# Reading a nanobody's interface with the toxin HicA

The surface of the bacterial toxin HicA that this nanobody covered runs along one face of a helix, around a short loop and onto the neighbouring strands. It mixes hydrophobic side chains with polar and charged ones. The structures and binding effects described here were all predicted by computer, and none was measured.

The target sequence: MSQQFPSLTTQKLVRFFLRQGFYEDRQSGSHLTLKHSDGRCVTVPIHTGKDIGKGLLSKIIKGAGYSVEEFNQLR

The starting nanobody: QVQLVESGGGLVQAGGSLRLSCAVSGRTSSIKAVGWFRQAPGKEREFVATISRLLGVTLYADSVKGRFTISRDTAKNMVFLQMNSLKIEDTALYYCAVIDRSGRGSPLAEEAYSYWGQGTQVTVSS

Structure prediction before any mutation:
């Protein structure tokens, strides 16, 4: 059973996390930190209008505790 | 300290359109997001839409998705809510609100918003 991460812009990835209950915490240079009340924290690169590389996207999403299947269902 | 002034409310027939405006002033550099909420008589205040300052990311309540559009003019510190295909159920007092940099919590939750306008009435008839 094989699934792949889609292509996403930074804006769409941030929108996903906001829908999941994360909030914007701070910006540091070219990165935005998002936090969740359950203690999770993610950092997303801010490259407006560019797709996030699938390897980096996978790291960010899996680091936040989502499987590929969950991410694709919830986005 | 941030001040918010809503405008653009009024009476409109079902199926019609209105555009609400929110003028934001004061410490605008500390703002993380601007949102719209509404409260119908006898109901709890509910989320309508929000726009993040940094990336312009928008989120909408399911009940308004496809009909309402939140947008901004960053040069004028204005946020707008374009409301199309209005229904009688959209009748409410509409508030704009701001999350400042001290805010911690989902932009969908009214508790994350620290500053609120006084509201503008939208009434949708027959």
């Amino acid at each position: 059973m094989s699934q792949q991460f889609p292509s996403l812009t930074t804006q769409k990835l941030v929108r996903f996390f906001l829908r999941q209950g994360f909030y914007e915490d701070r910006q540091s240079g070219s990165h935005l930190t998002l936090k969740h009340s359950d203690g999770r924290c993610v950092t997303v690169p801010i490259h407006t209008g560019k797709d996030i590389g699938k390897g980096l996207l996978s790291k960010i999403i899996k680091g936040a505790g989502y499987s590929v299947e969950e991410f694709n269902q919830l986005r | 300290q941030v001040q918010l002034v809503e405008s653009g409310g009024g009476l409109v027939q079902a199926g019609g359109s209105l555009r609400l405006s929110c003028a934001v002033s004061g410490r605008t550099s500390s703002i993380k997001a601007v949102g719209w909420f509404r409260q119908a008589p006898g109901k709890e205040r509910e989320f309508v839409a929000t726009i993040s300052r940094l990336l312009g990311v928008t989120l909408y309540a399911d009940s308004v998705k496809g009909r309402f559009t939140i947008s901004r003019d960053t040069a004028k510190n204005m946020v707008f809510l374009q409301m199309n295909s209005l229904k009688i159920e959209d009748t409410a007092l509409y508030y704009c609100a701001v999350i400042d940099r001290s805010g911690r919590g989902s932009p969908l939750a009214e508790e994350a918003y620290s500053y609120w306008g006084q509201g503008t009435q939208v009434t949708v008839s027959s």

Residues are numbered sequentially along each chain, without an antibody numbering scheme. The nanobody's CDR2 loop lay across the target's helix (Q11, V14, R15, L18 and R19) and reached Q27 and L32 on the strands and I46 in a loop. CDR3 sat by the target's L18, G21 and Y23, while K32 in CDR1 hydrogen-bonded to the backbone of the target's E24. Each mutant was made from the running best and compared with it. Mutations always refer to the nanobody.

## CDR3 beside the target's Y23

The first mutant, R104K, replaced a CDR3 arginine that rested against the target's Y23 and lay near the like charge of its K35. The swap was expected to make little difference. Lysine kept the Y23 contact and was no longer close to K35, so either long side chain could apparently serve, and easing that possible repulsion brought no clear gain.

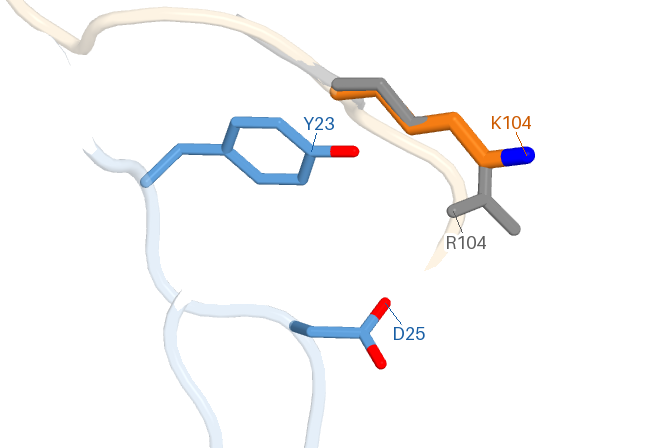
R104K beside the target's Y23 and D25, with the old side chain in gray, the new one in orange and target residues in blue. In every panel, a dashed line is a polar contact in that particular model; the discussion ignores those that don't recur across predictions.

## CDR2 across the helix and strands

L59G removed a CDR2 leucine that lay against the target's R15, L18 and R19. This was expected to hurt badly, and the mutant could not be placed reliably on the target. Leucine can cover both another leucine and the carbon stems of arginines. Glycine has no side chain, so it probably left that surface bare and may also have loosened the backbone.

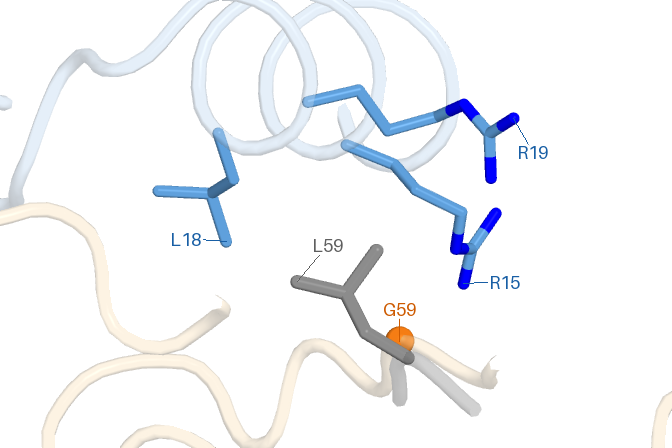
L59G with the target's R15, L18 and R19.

L55I altered the leucine touching the target's V14 and I46. Although only the branching of the side chain changed, the mutation was expected to hurt. Isoleucine kept those contacts and gained a backbone hydrogen bond to the target's Q11, but neighbouring L54 left the target's Q27 and L32 for E24, to which the nanobody's S52 now hydrogen-bonded. Branching nearer the backbone may have shifted the loop, costing more in packing than the new bonds returned.

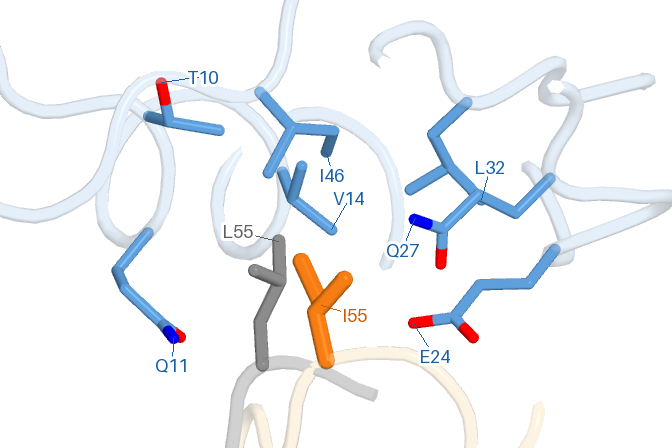
L55I among target residues including Q11, V14, L32 and I46.

The next mutant combined L54A and L55N in CDR2 with G105N and S106D in CDR3. The leucines had together covered the target's V14, Q27, L32 and I46, while G105 grazed Y23 and S106 met G21. The set was expected to hurt severely, and no dependable binding arrangement emerged. Trading leucines for smaller or polar residues is a plausible cause, though the CDR3 mutations could have contributed.

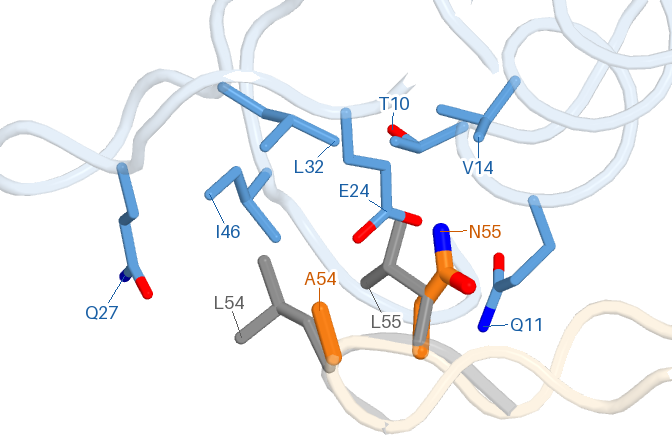
L55N and L54A, laid onto the earlier design's pose, near target residues including V14, Q27, L32 and I46.

S52G took away a CDR2 serine that only brushed the target's E24. Predicted binding stayed about the same. Glycine made no lasting contact, and the nanobody's V57 lost touch with the target's L18, but the serine itself seemed to have been contributing little.

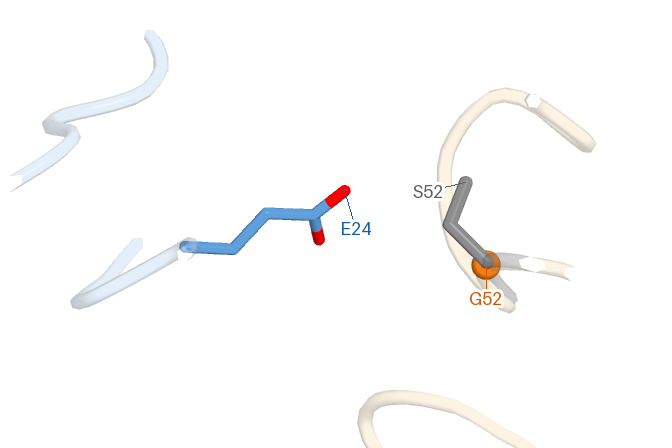
S52G beside the target's E24.

## CDR3 at the end of the helix, and its CDR2 neighbours

L54V came together with R104G, G105Y and P107R. Beforehand, L54 reached the target's Q27, L32 and I46, R104 leaned on Y23, G105 skimmed the same ring, and P107 sat against L18. A large loss was expected from the combination, which gave no trustworthy model of the complex. Shortening side chains that made contact while bringing a positive charge near an arginine-bearing helix offers several explanations, none of them isolated here.

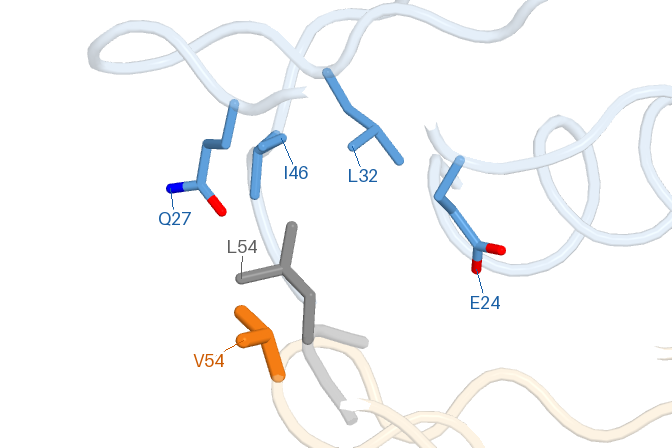
L54V with the target's E24, Q27, L32 and I46.

S106P changed the CDR3 serine lying against the target's G21. It was expected to help, and this mutant became the running best. Proline touched the same glycine, so no new partner explained the gain. Its ring restricts the backbone and, next to P107, may have held CDR3 in a shape suited to this part of the target.

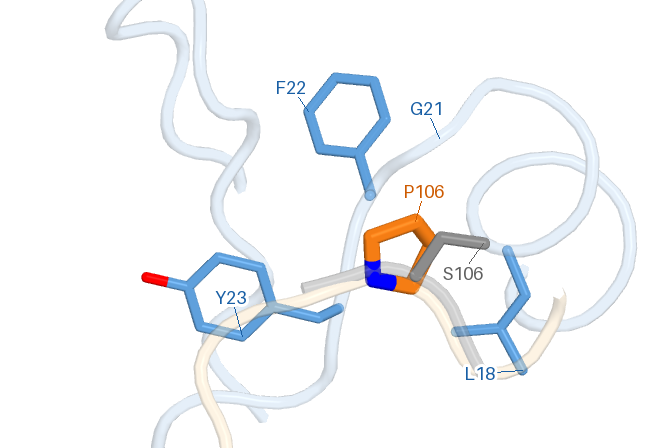
S106P near the target's L18, G21, F22 and Y23.

L55F, G103M, P106A and L108Y were then introduced at once. L55 had contacted the target's V14 and I46, and P106 its G21, while G103 lay lightly by Y23 and L108 by L18 and R19. Together they were expected to hurt greatly. Tyrosine reached R19 and hydrogen-bonded to the G21 backbone, alanine stayed on G21, and methionine only grazed Y23. Phenylalanine kept I46 and made a backbone hydrogen bond to Q11 but lost V14, while L54 lost the target's L32 and L59 its R15. Disturbed CDR2 packing and removal of the proline may both have outweighed the added contacts.

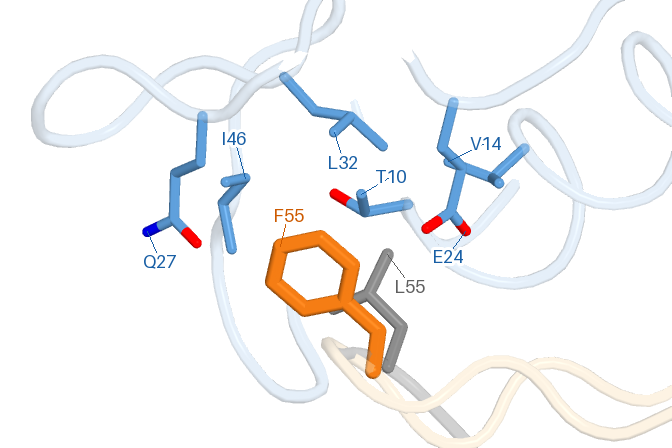
L55F among target residues including V14, L32 and I46.

## Along the margins of the site

T58E replaced a CDR2 threonine whose backbone hydrogen-bonded to the target's R15. It was expected neither to help nor to hurt, and the running best was kept. Glutamate only brushed R15, forming no salt bridge, and the hydrogen bond was gone. Placing opposite charges near each other does not ensure that they pair.

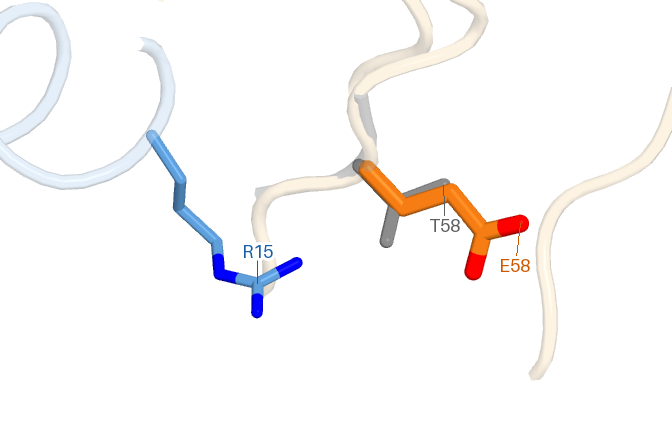
T58E beside the target's R15.

G103S added a small polar side chain to CDR3 where glycine had made glancing contact with the target's Y23. This mutation was expected to help and was carried forward alongside S106P. Serine's contact was just as faint, so the interface did not explain the improvement. One possibility is that replacing a flexible glycine steadied the loop.

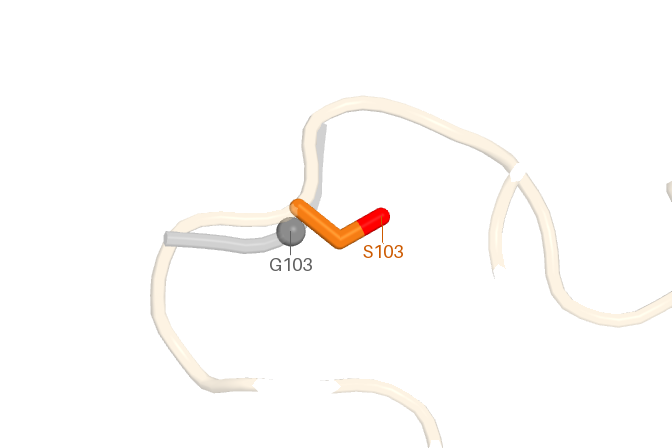
G103S, with no target residue close enough to be drawn.

## The CDR2 tip and the CDR3 flank

The following mutant carried S52A, L55Q, G56S and G105A. In the running best, L55 rested on the target's V14, S52 and G105 lightly touched E24 and Y23 respectively, and G56 had no stable partner. The group was expected to hurt considerably. Both Q55 and S56 made backbone hydrogen bonds to the target's Q11, but the V14 contact from position 55 disappeared and L54 left Q27. A52 had no regular contact, and A105 still skimmed Y23. Lost hydrophobic packing is a reasonable suspect, although the blame cannot be assigned to one mutation.

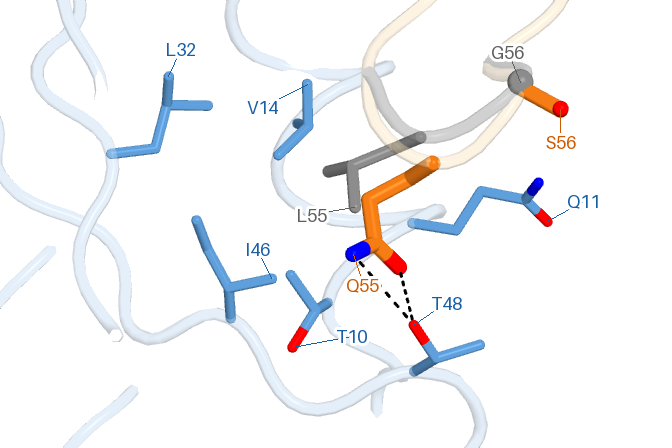
L55Q and G56S near target residues including Q11, V14 and I46.

R104K was tried again, now that the arginine both lay against the target's Y23 and hydrogen-bonded to it. Once more, no real change was expected. Lysine retained the packing without the hydrogen bond, suggesting that the bond added little.

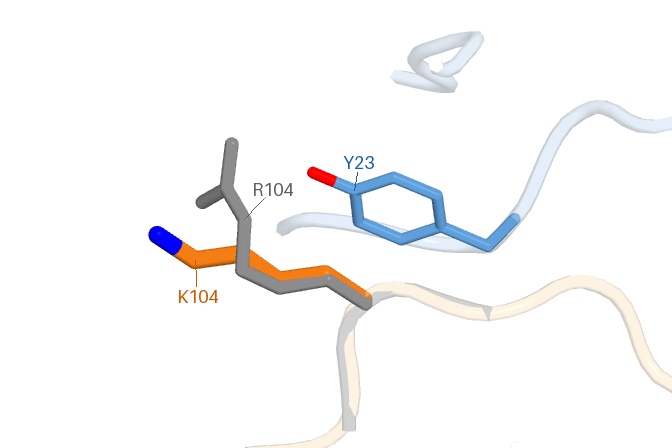
R104K beside the target's Y23.

V57R changed a CDR2 valine nestled among the target's Q11, V14, R15 and L18. It was expected to hurt heavily, and the position of the nanobody on the target became uncertain. A long, charged arginine probably could not fit where the compact valine had, and the target's R15 may have repelled it too.

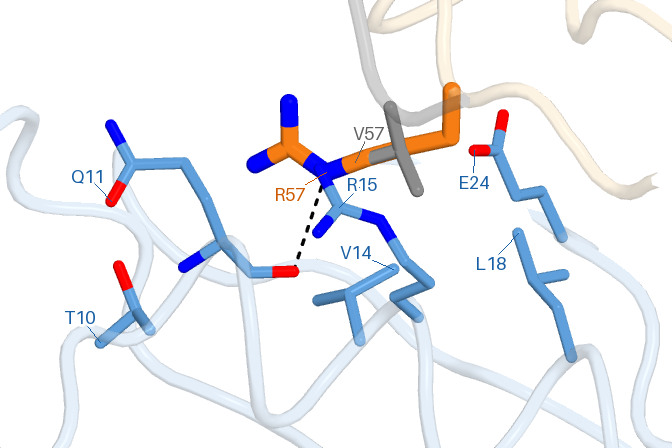
V57R among target residues including Q11, V14, R15 and L18.

## Around the strand bearing Y23 and E24

S52T, L59I, S103L and R104F made up the next mutant. S52 had brushed the target's E24, L59 covered R15, L18 and R19, S103 grazed Y23, and R104 packed and hydrogen-bonded there. The expectation was that these would hurt a great deal. Isoleucine kept its helix contacts and threonine both touched and hydrogen-bonded to E24, but L103 had no consistent partner and F104 only skimmed Y23 and S37. The nanobody's L54 moved from Q27 toward E24 and R26, V57 lost Q11, and K32 lost its bond to the E24 backbone. The interface seemed to have shifted unfavorably, with no single cause identifiable.

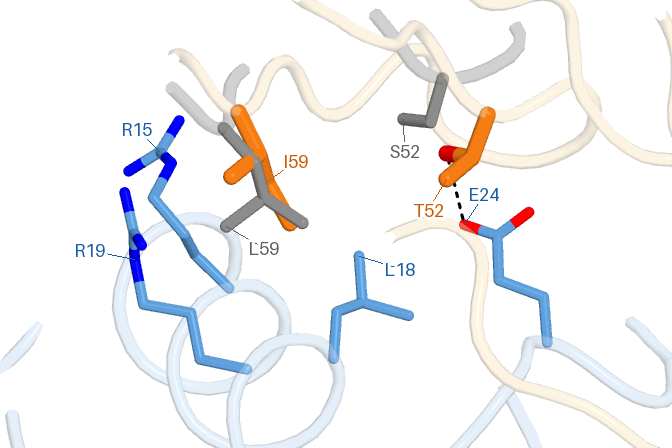
L59I and S52T with the target's R15, L18, R19 and E24.

Another mutant joined A33S in CDR1 with S52T, R104K and G105L. A33 had no regular target contact, S52 lay lightly on E24, R104 leaned on and hydrogen-bonded to Y23, and G105 grazed that ring. This combination was expected to help, and all its mutations entered the running best. Threonine packed against E24 and lysine against Y23, while S33 stayed clear and L105 made only faint contact with Y23. The closer fit at E24 may have contributed, but S52T had also been part of the previous mutant and was never tested alone.

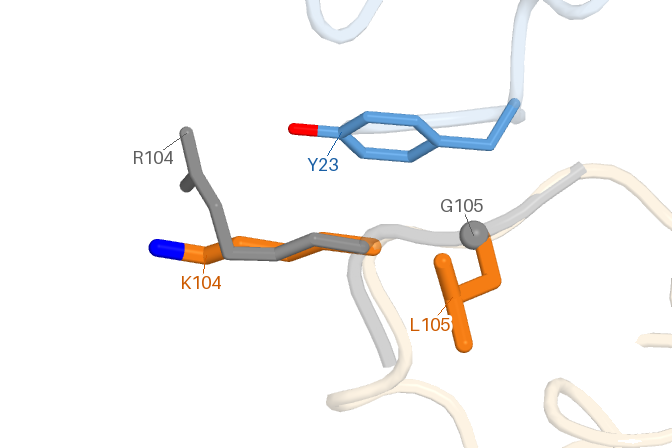
R104K and G105L beside the target's Y23.

L105G restored glycine in place of the leucine skimming the target's Y23. The reversal was expected to leave binding much as it was, so leucine stayed. Glycine made similarly slight contact, and the nanobody's L55 lost a backbone hydrogen bond to the target's Q11. The leucine at 105 was therefore unlikely to account for the preceding gain.

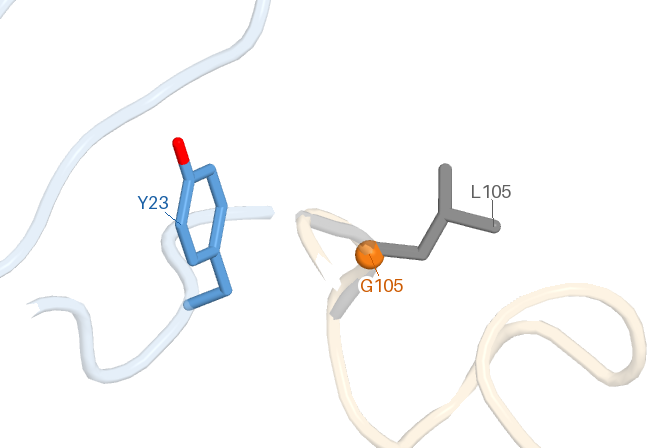
L105G beside the target's Y23.

## What this surface asks of a binder

The best design overall carried A33S, S52T, G103S, R104K, G105L and S106P. It was expected to bind far better than the starting nanobody, and its interface was modelled with confidence.

The final sequence: QVQLVESGGGLVQAGGSLRLSCAVSGRTSSIKSVGWFRQAPGKEREFVATITRLLGVTLYADSVKGRFTISRDTAKNMVFLQMNSLKIEDTALYYCAVIDRSSKLPPLAEEAYSYWGQGTQVTVSS

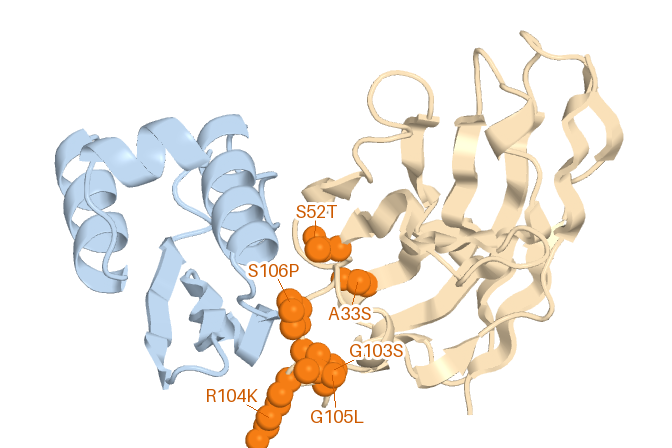
The whole final complex, with the target in pale blue, the nanobody in pale orange and side chains that differ from the start as orange spheres.

The predictions favored an interface carried by aliphatic side chains in CDR2. That meant leucine at 59 over the target's R15, L18 and R19, compact valine at 57 among Q11, V14 and R15, and leucine at 55 against V14 and I46. Leucine at 54, on Q27 and L32, also appeared valuable, though it was only mutated in combinations. Nearby, K32 hydrogen-bonded to the backbone of the target's E24, and T52 rested against that residue.

In CDR3, the predictions favored proline at 106 over the target's G21 and serine at 103, possibly because both steadied the loop, with P107 retained against L18. Position 104 accepted arginine or lysine along Y23, and position 105 accepted glycine or leucine.

They argued against stripping the side chain from 59, putting a large positive residue at 57, or even changing the branching at 55. Extra hydrogen bonds repeatedly failed to rescue mutants in which CDR2 had lost its packing, so the predictions favored preserving that fit and refining the loops around it.